# Shaping a nanobody against a DUF6504 protein

The target is a DUF6504 domain-containing protein from unclassified Dehalococcoidia: MPVEFIGKPIEVKLSEDAAPVPVAFRLGRKEYKVADVLQQWEDHAFGQAIRGHGDWRSGPQRIYYRLRTTEGEVYEVYVEWLATRRQGRRRQEKSKWFAHRRIS

The starting binder is a nanobody: QVQLQESGGGLVQAGGSLRLSCAASGSNLSIVRADWDRQAPGKQRELVATIGLLGGTKYADSVKGRFTISRDNAKNTVYLQMNSLKPEDTAVYYCNAFALGPSGTITEYWGQGTQVTVSS

Predicted starting complex, target first:
């Protein structure tokens, strides 16, 4: 199966009785159930020395999940949030989930 | 209601050690990133150390090799082990954390600070 780039917002249901991991997601009109969480990793939009003033903390933060669905497809999804304090921004940051791509 | 509770500050002689703790109260949360900042009187607040969900760490140059950030996921607690303390480490230390809840939302939380004083 060819890799498909998606780049769309999704709704994610997380497990309730353990450390939260995705158990389902909705992409468009289709809901997917997660059979396995194959991998997770972190990414930072800006990497700078910890002494860097504000810039390291100003970019989006992401946690990626590679998921196998109960139908056998493999999707990559991520949650993104802005981990910075800037003049004019609320202290509480909004977070959003996205489907990144389908691997297989 | 989620709260961060810092502890472990105090007065210590130069060369000594302290361990700061930052405990998140609340159920069904995962800390995805936590930071320790500090602010000395008359100075700007500075980032001291950070730890990610999978345990990746970064440190300010001024504390590298002396301080260690760590986490205990079962307790939703983040630690800062501070060794070989110097008078210039005197500051209020703040914990800041981002946590993922069951709703899929990541929320930022702040502690009130704990005083660390290093005497010669």

At the site, the binder's CDR2 loop meets the target strand carrying W41 and E42, while CDR3 makes backbone hydrogen bonds to target S95 and W97 and covers target L14, V79 and W81. CDR1 reaches target E16 and I63, and the framework rests against target W56 and R57.

Numbering is sequential along each chain, not by an antibody scheme, and residues are the binder's unless called the target's. All structures and binding outcomes here are computed predictions, not measurements.

## Step 1: D35E and I106S

Does the D35E, I106S variant bind more tightly than the starting design? No, far less tightly, the prediction says.

Originally, D35 forms a salt bridge with target R57, and I106 lies against target V79, W81 and S95. The variant cannot be placed reliably, so its contacts are unknown. Serine may leave that greasy patch uncovered, or the longer glutamate may fit poorly. The starting design remains the current lead.

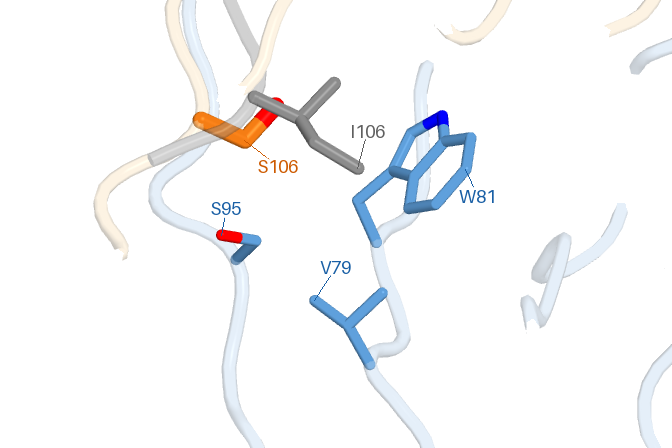
I106S beside target V79, W81 and S95, with the old side chain gray, the new one orange and target residues blue. Each close-up shows one of several predicted models, with close polar atoms joined by dashes; the text goes by what most predictions agree on, which may be fewer bonds.

## Step 2: L54F and G55R

What is the net effect of L54F with G55R? Essentially none is predicted, and neither is kept.

Phenylalanine preserves leucine's backbone hydrogen bond to target E42 and spreads its packing from target W41 onto Q40 and E42. R55 finds no lasting partner. Broader contact does not guarantee a better design.

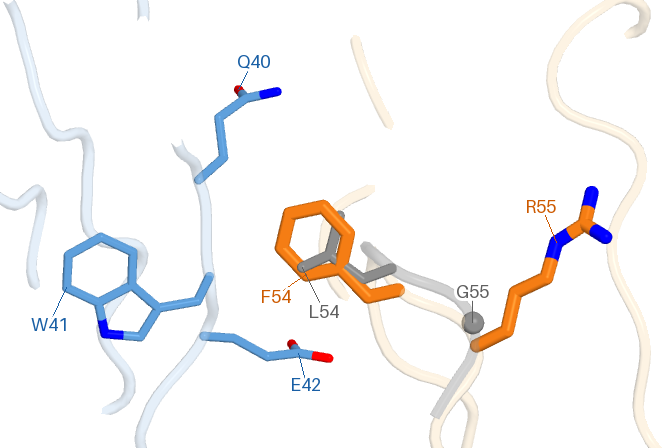
L54F and G55R near target Q40, W41 and E42.

## Step 3: N96D and G104Y

What's the verdict on N96D with G104Y? Unfavourable, with weaker predicted binding, so both are dropped.

D96 gains a salt bridge to target R86, and Y104 adds packing against target K13 and L14. Over in CDR2, however, L54 loses its backbone bond to target E42. Accommodating the large ring may disturb the wider fit, though the new charge could also be responsible.

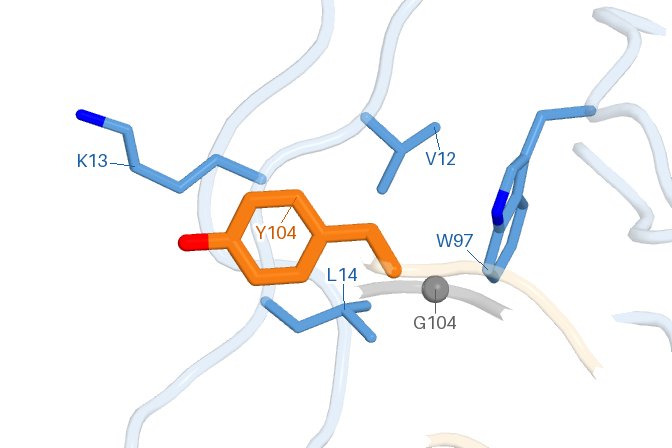
G104Y beside target V12, K13, L14 and W97.

## Step 4: Y59T and T107I

Would Y59T with T107I hurt how this binder sticks? No, no real effect is expected, and the current lead stays.

Position 59 trades a glancing contact with target I50 for one with target W56, and position 107 only grazes target Q92 either way. Both seem too peripheral to matter much.

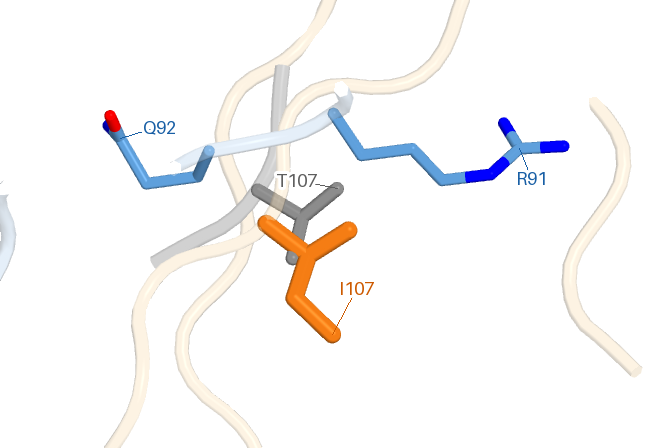
T107I near target R91 and Q92.

## Step 5: S30I and G52S

Do S30I and G52S make this a weaker binder? No, a stronger one is predicted, and it becomes the current lead.

In CDR1, I30 settles onto target P20, which serine only skims. In CDR2, S52 supplies a hydroxyl that glycine lacks, hydrogen-bonding to target E42 while touching target F46. L100 also gains contact with target W97. Both replacements plausibly fill unused space, but their contributions cannot be separated.

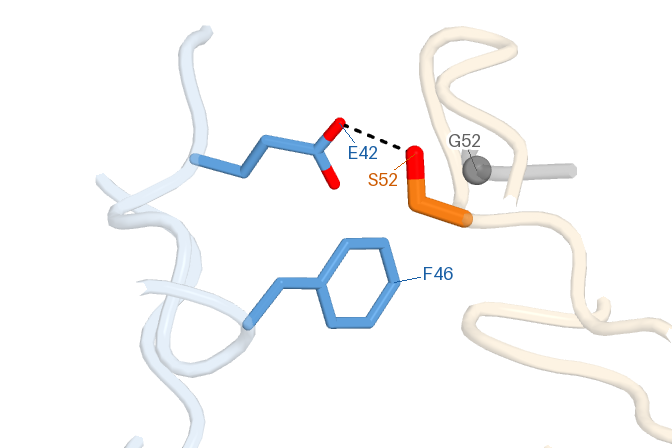
G52S beside target E42 and F46.

## Step 6: L54F and G104A

Does the L54F, G104A variant bind more tightly than the current lead? Yes, more tightly as modelled, and both replacements carry forward.

F54 adds contact with target Q40. A104 keeps the backbone bond to target W97 and sets its methyl group against the nonpolar target L14, although P102 loses its hold on target L14 and E16. Since L54F brings no gain in step 2, alanine is the tempting explanation, but that comparison involves other differences too.

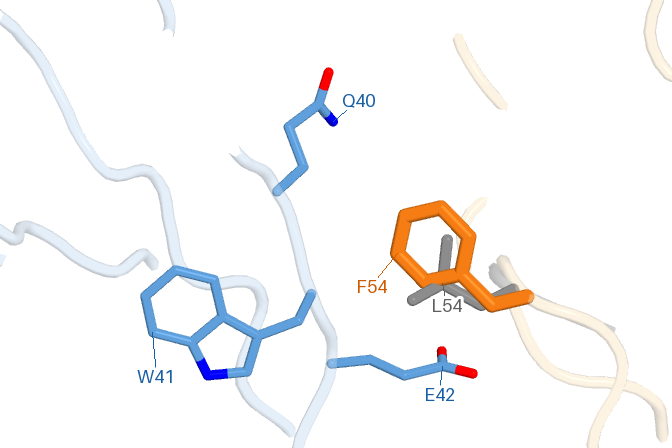
L54F against target Q40, W41 and E42.

## Step 7: N28F and A104L

What is the net effect of N28F with A104L? A large loss in predicted binding, so neither stays.

The N28 amide hydrogen-bonds to the backbone of target E16; phenylalanine cannot, and finds no stable contact. L104 still touches target L14 but loses the backbone bond to target W97, while L100 comes away from both. Leucine may be crowding CDR3 out of position.

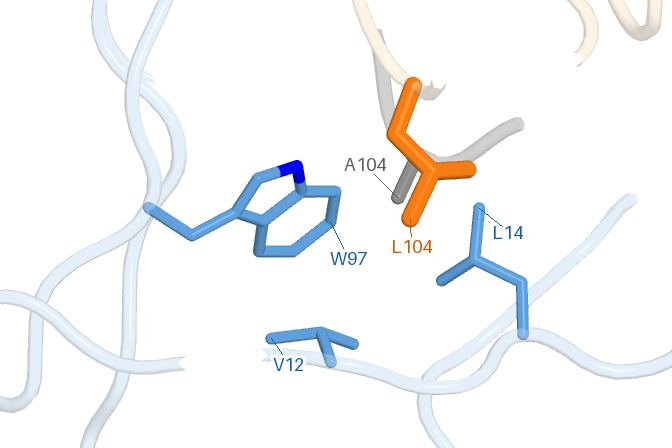
A104L among target V12, L14 and W97.

## Step 8: L53Y, F54M and A104M

What's the verdict on L53Y, F54M and A104M together? Strongly unfavourable: computed binding is much weaker, and the current lead stands.

Y53 adds a hydrogen bond to target Q40, and M104 extends to target V12, while M54 gives up packing on target Q40 and W41. These contacts do not readily explain so large a drop, though extra bulk at 53 or 104 may contribute.

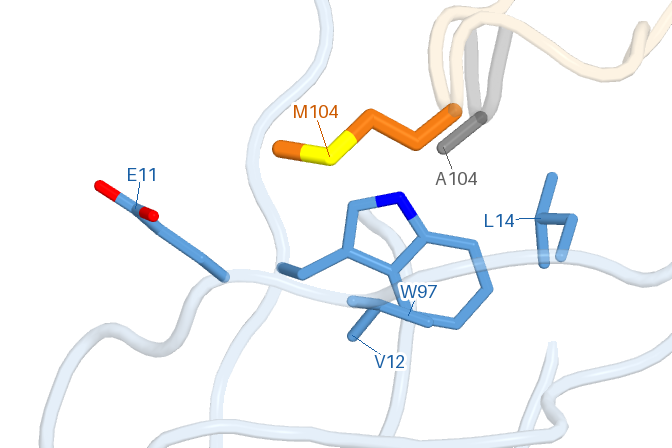
A104M near target E11, V12, L14 and W97.

## Step 9: L29F, F54Y and F98Y

Would L29F, F54Y and F98Y hurt binding? No, the prediction is about level, and none is adopted.

The tyrosines add hydrogen bonds, Y54 to target Q40 and Y98 to the backbone of target R85, while position 29 stays marginal. But the bonds from N28 to target E16 and from the backbone of 54 to target E42 disappear, so gains and losses may cancel.

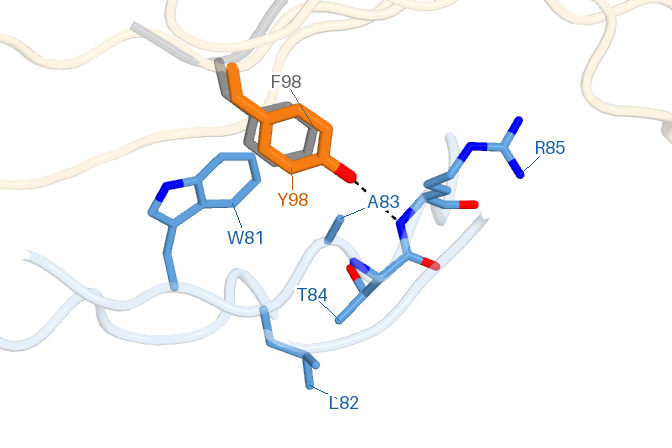
F98Y alongside target W81, A83 and R85.

## Step 10: I30N and L53V

Do I30N and L53V make this a weaker binder? Yes, weaker by prediction, and both are set aside.

N30 still meets target P20, but offers a polar amide to a nonpolar ring. The shorter V53 scarcely reaches target I63 and loses leucine's backbone bond to target E42. Either change could account for the decline.

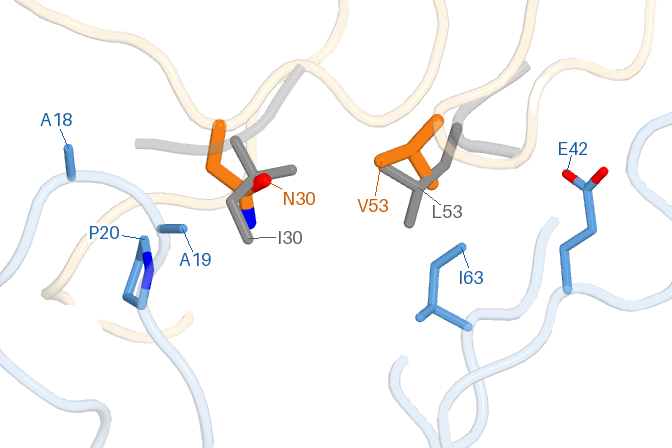
I30N and L53V with target P20, E42 and I63.

## Step 11: I30A and R33G

Does the I30A, R33G variant bind more tightly? No, it is expected to bind far less tightly, and is discarded.

Alanine surrenders most of the packing on target P20. R33 only brushes target F46, Q61 and A83 in the current lead, and G33 hardly meets the target, yet the whole binder shifts. Glycine's flexibility may loosen CDR1 just as its contact at 30 is trimmed.

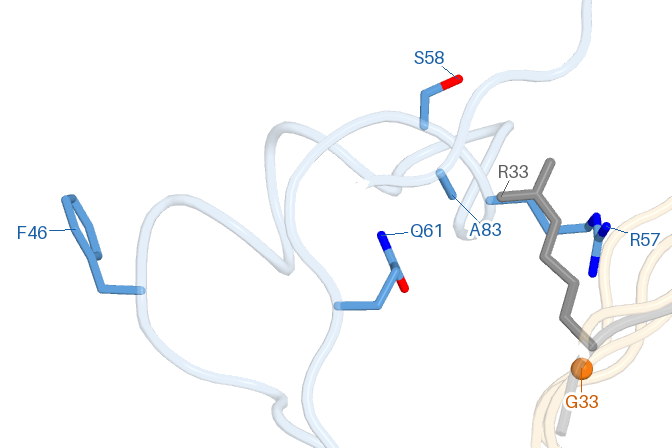
R33G near target F46, R57, Q61 and A83.

## Step 12: L29R, G55V and L100A

What is the net effect of L29R, G55V and L100A? A large predicted loss, leaving the current lead in place.

No dependable arrangement emerges for this variant. Beforehand, L29 and G55 sit at the fringe, whereas L100 covers target L14 and W97. Removing that hydrophobic cover is a reasonable suspect, although the other replacements could distort their loops.

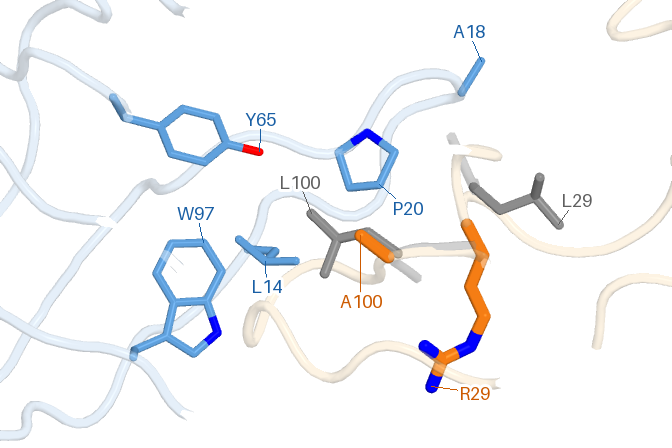
L100A and L29R laid onto the earlier design's pose, near target L14, A18, P20 and W97.

## Step 13: R33K, G56T and L100V

What's the verdict on R33K, G56T and L100V? Unfavourable, with much weaker modelled binding, so all are dropped.

T56 gains a hydrogen bond to target E42, but L53 loses its own. K33 puts positive charge near the positive target R57, and V100 lacks leucine's packing on target L14 and W97. Repulsion and lost reach may both count, conservative as R33K and L100V look.

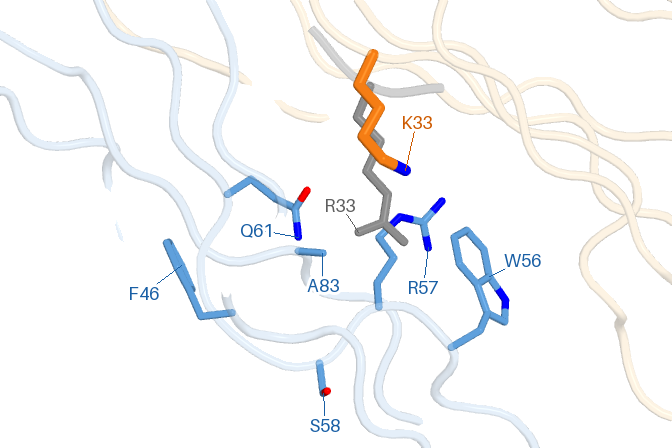
R33K near target F46, W56, R57 and Q61.

## Step 14: S52R, F54H and N96Y

Would S52R, F54H and N96Y hurt the binder's grip? No, little change is predicted, and the current lead continues.

R52 replaces serine's hydrogen bond to target E42 with a salt bridge. H54 preserves the ring packing and adds hydrogen bonds to target Q40 and E42, while Y96 finds no consistent partner. The cost of stripping water from polar groups may offset the new bonds.

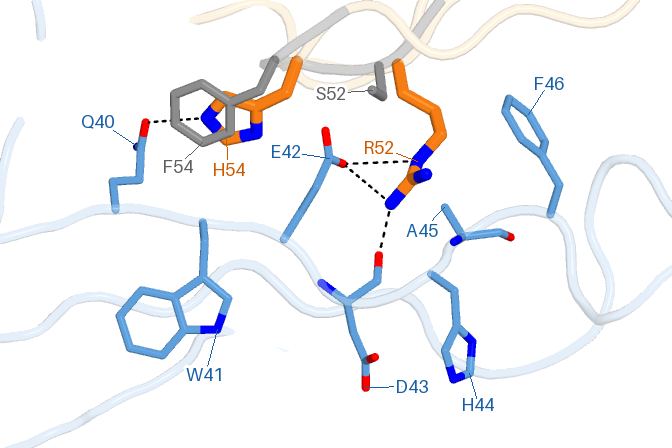
F54H and S52R along target Q40 through F46.

## Step 15: F54I and E108I

Do F54I and E108I make this a weaker binder? Yes, computed binding weakens, and neither is retained.

I54 keeps the backbone bond to target E42 but trades target Q40 and W41 for H44. In CDR3, uncharged I108 cannot reproduce glutamate's salt bridge with target R90. Since position 54 tolerates several side chains, the missing bridge is the likelier cause, though unproven.

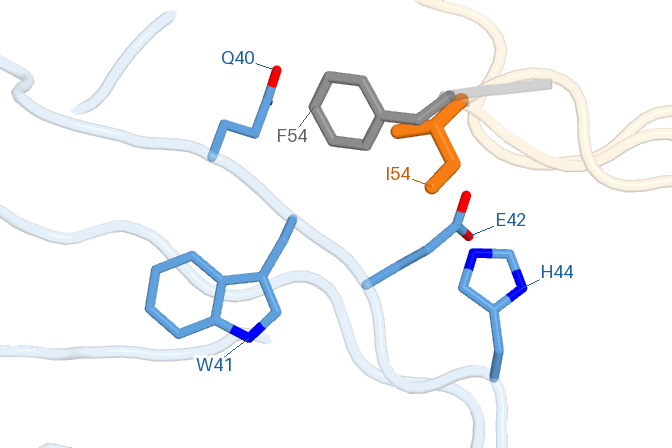
F54I beside target Q40, W41, E42 and H44.

## Step 16: L29F, G101L and P102V

Does the L29F, G101L, P102V variant bind more tightly than the current lead? Yes, it is predicted to, and it takes over as the lead.

V102 rests against target E16 and P20, where proline makes only faint contacts. F29 gains a hydrogen bond to target A18, backbone to backbone, and L101 merely grazes target L14. CDR1 and CDR3 may now sit better around this target loop, but no single replacement can claim the credit.

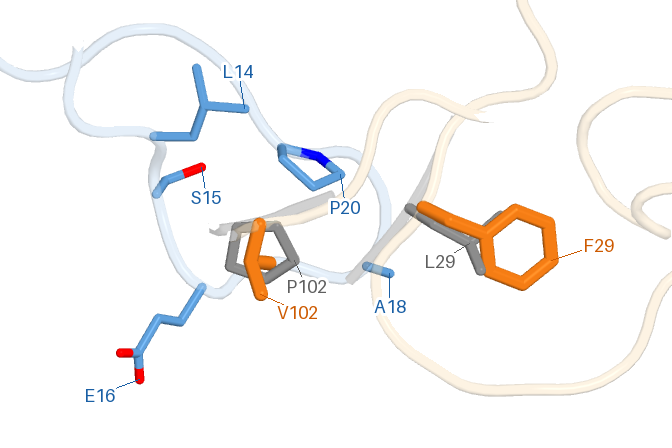
P102V and L29F around target L14, E16, A18 and P20.

## Step 17: F54V and G56A

What is the net effect of F54V with G56A? No net effect is predicted, so neither is taken up.

V54 loses packing on target Q40 and W41 but regains a backbone bond to target E42 that the current lead lacks. A56 only skims target F46. A ring at 54 appears dispensable.

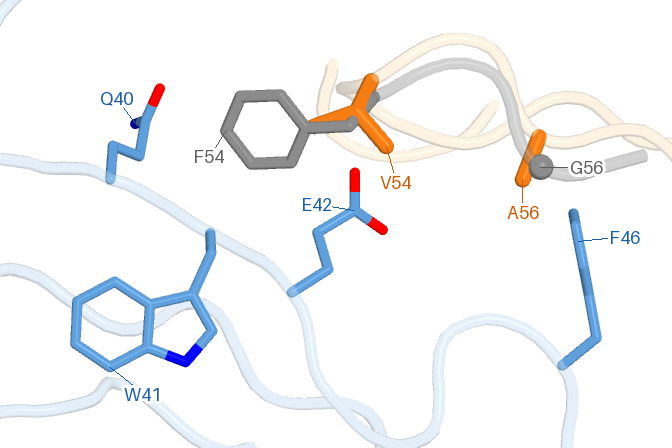
F54V and G56A near target Q40, W41, E42 and F46.

## What this target wants

The best design comes from step 16 and carries L29F, S30I, G52S, L54F, G101L, P102V and G104A. It is predicted to bind far better than the start, with a confidently modelled interface.

Its sequence is: QVQLQESGGGLVQAGGSLRLSCAASGSNFIIVRADWDRQAPGKQRELVATISLFGGTKYADSVKGRFTISRDNAKNTVYLQMNSLKPEDTAVYYCNAFALLVSATITEYWGQGTQVTVSS

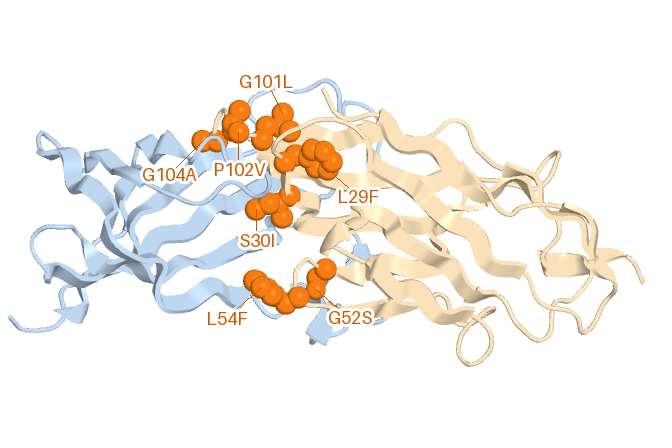
The final complex, with the target pale blue, the binder pale orange and side chains that differ from the start as orange spheres.

The predictions favour a hydrophobic CDR3: F98 and I106 on target W81, L100 on target L14 and W97, V102 on target P20, and a small alanine at 104. Backbone bonds from 104 and 106 fasten this loop to target W97 and S95.

In CDR1, they favour an amide at 28 for the backbone of target E16 and a nonpolar side chain at 30 for target P20. In CDR2, they favour a hydrogen-bond donor at 52 for target E42 and leucine at 53 for target I63, while 54 is more permissive. L47, T50 and K58 cover target W56, and the acidic D35 and D37 end up paired with target R85.

Because replacements always come in groups, the cautions are inferences. The predictions lean against bulk at 104, shorter side chains at 100 or 106, replacing R33 or L53, and removing the charge at 108. Extra polar bonds alone are no assurance of better predicted binding.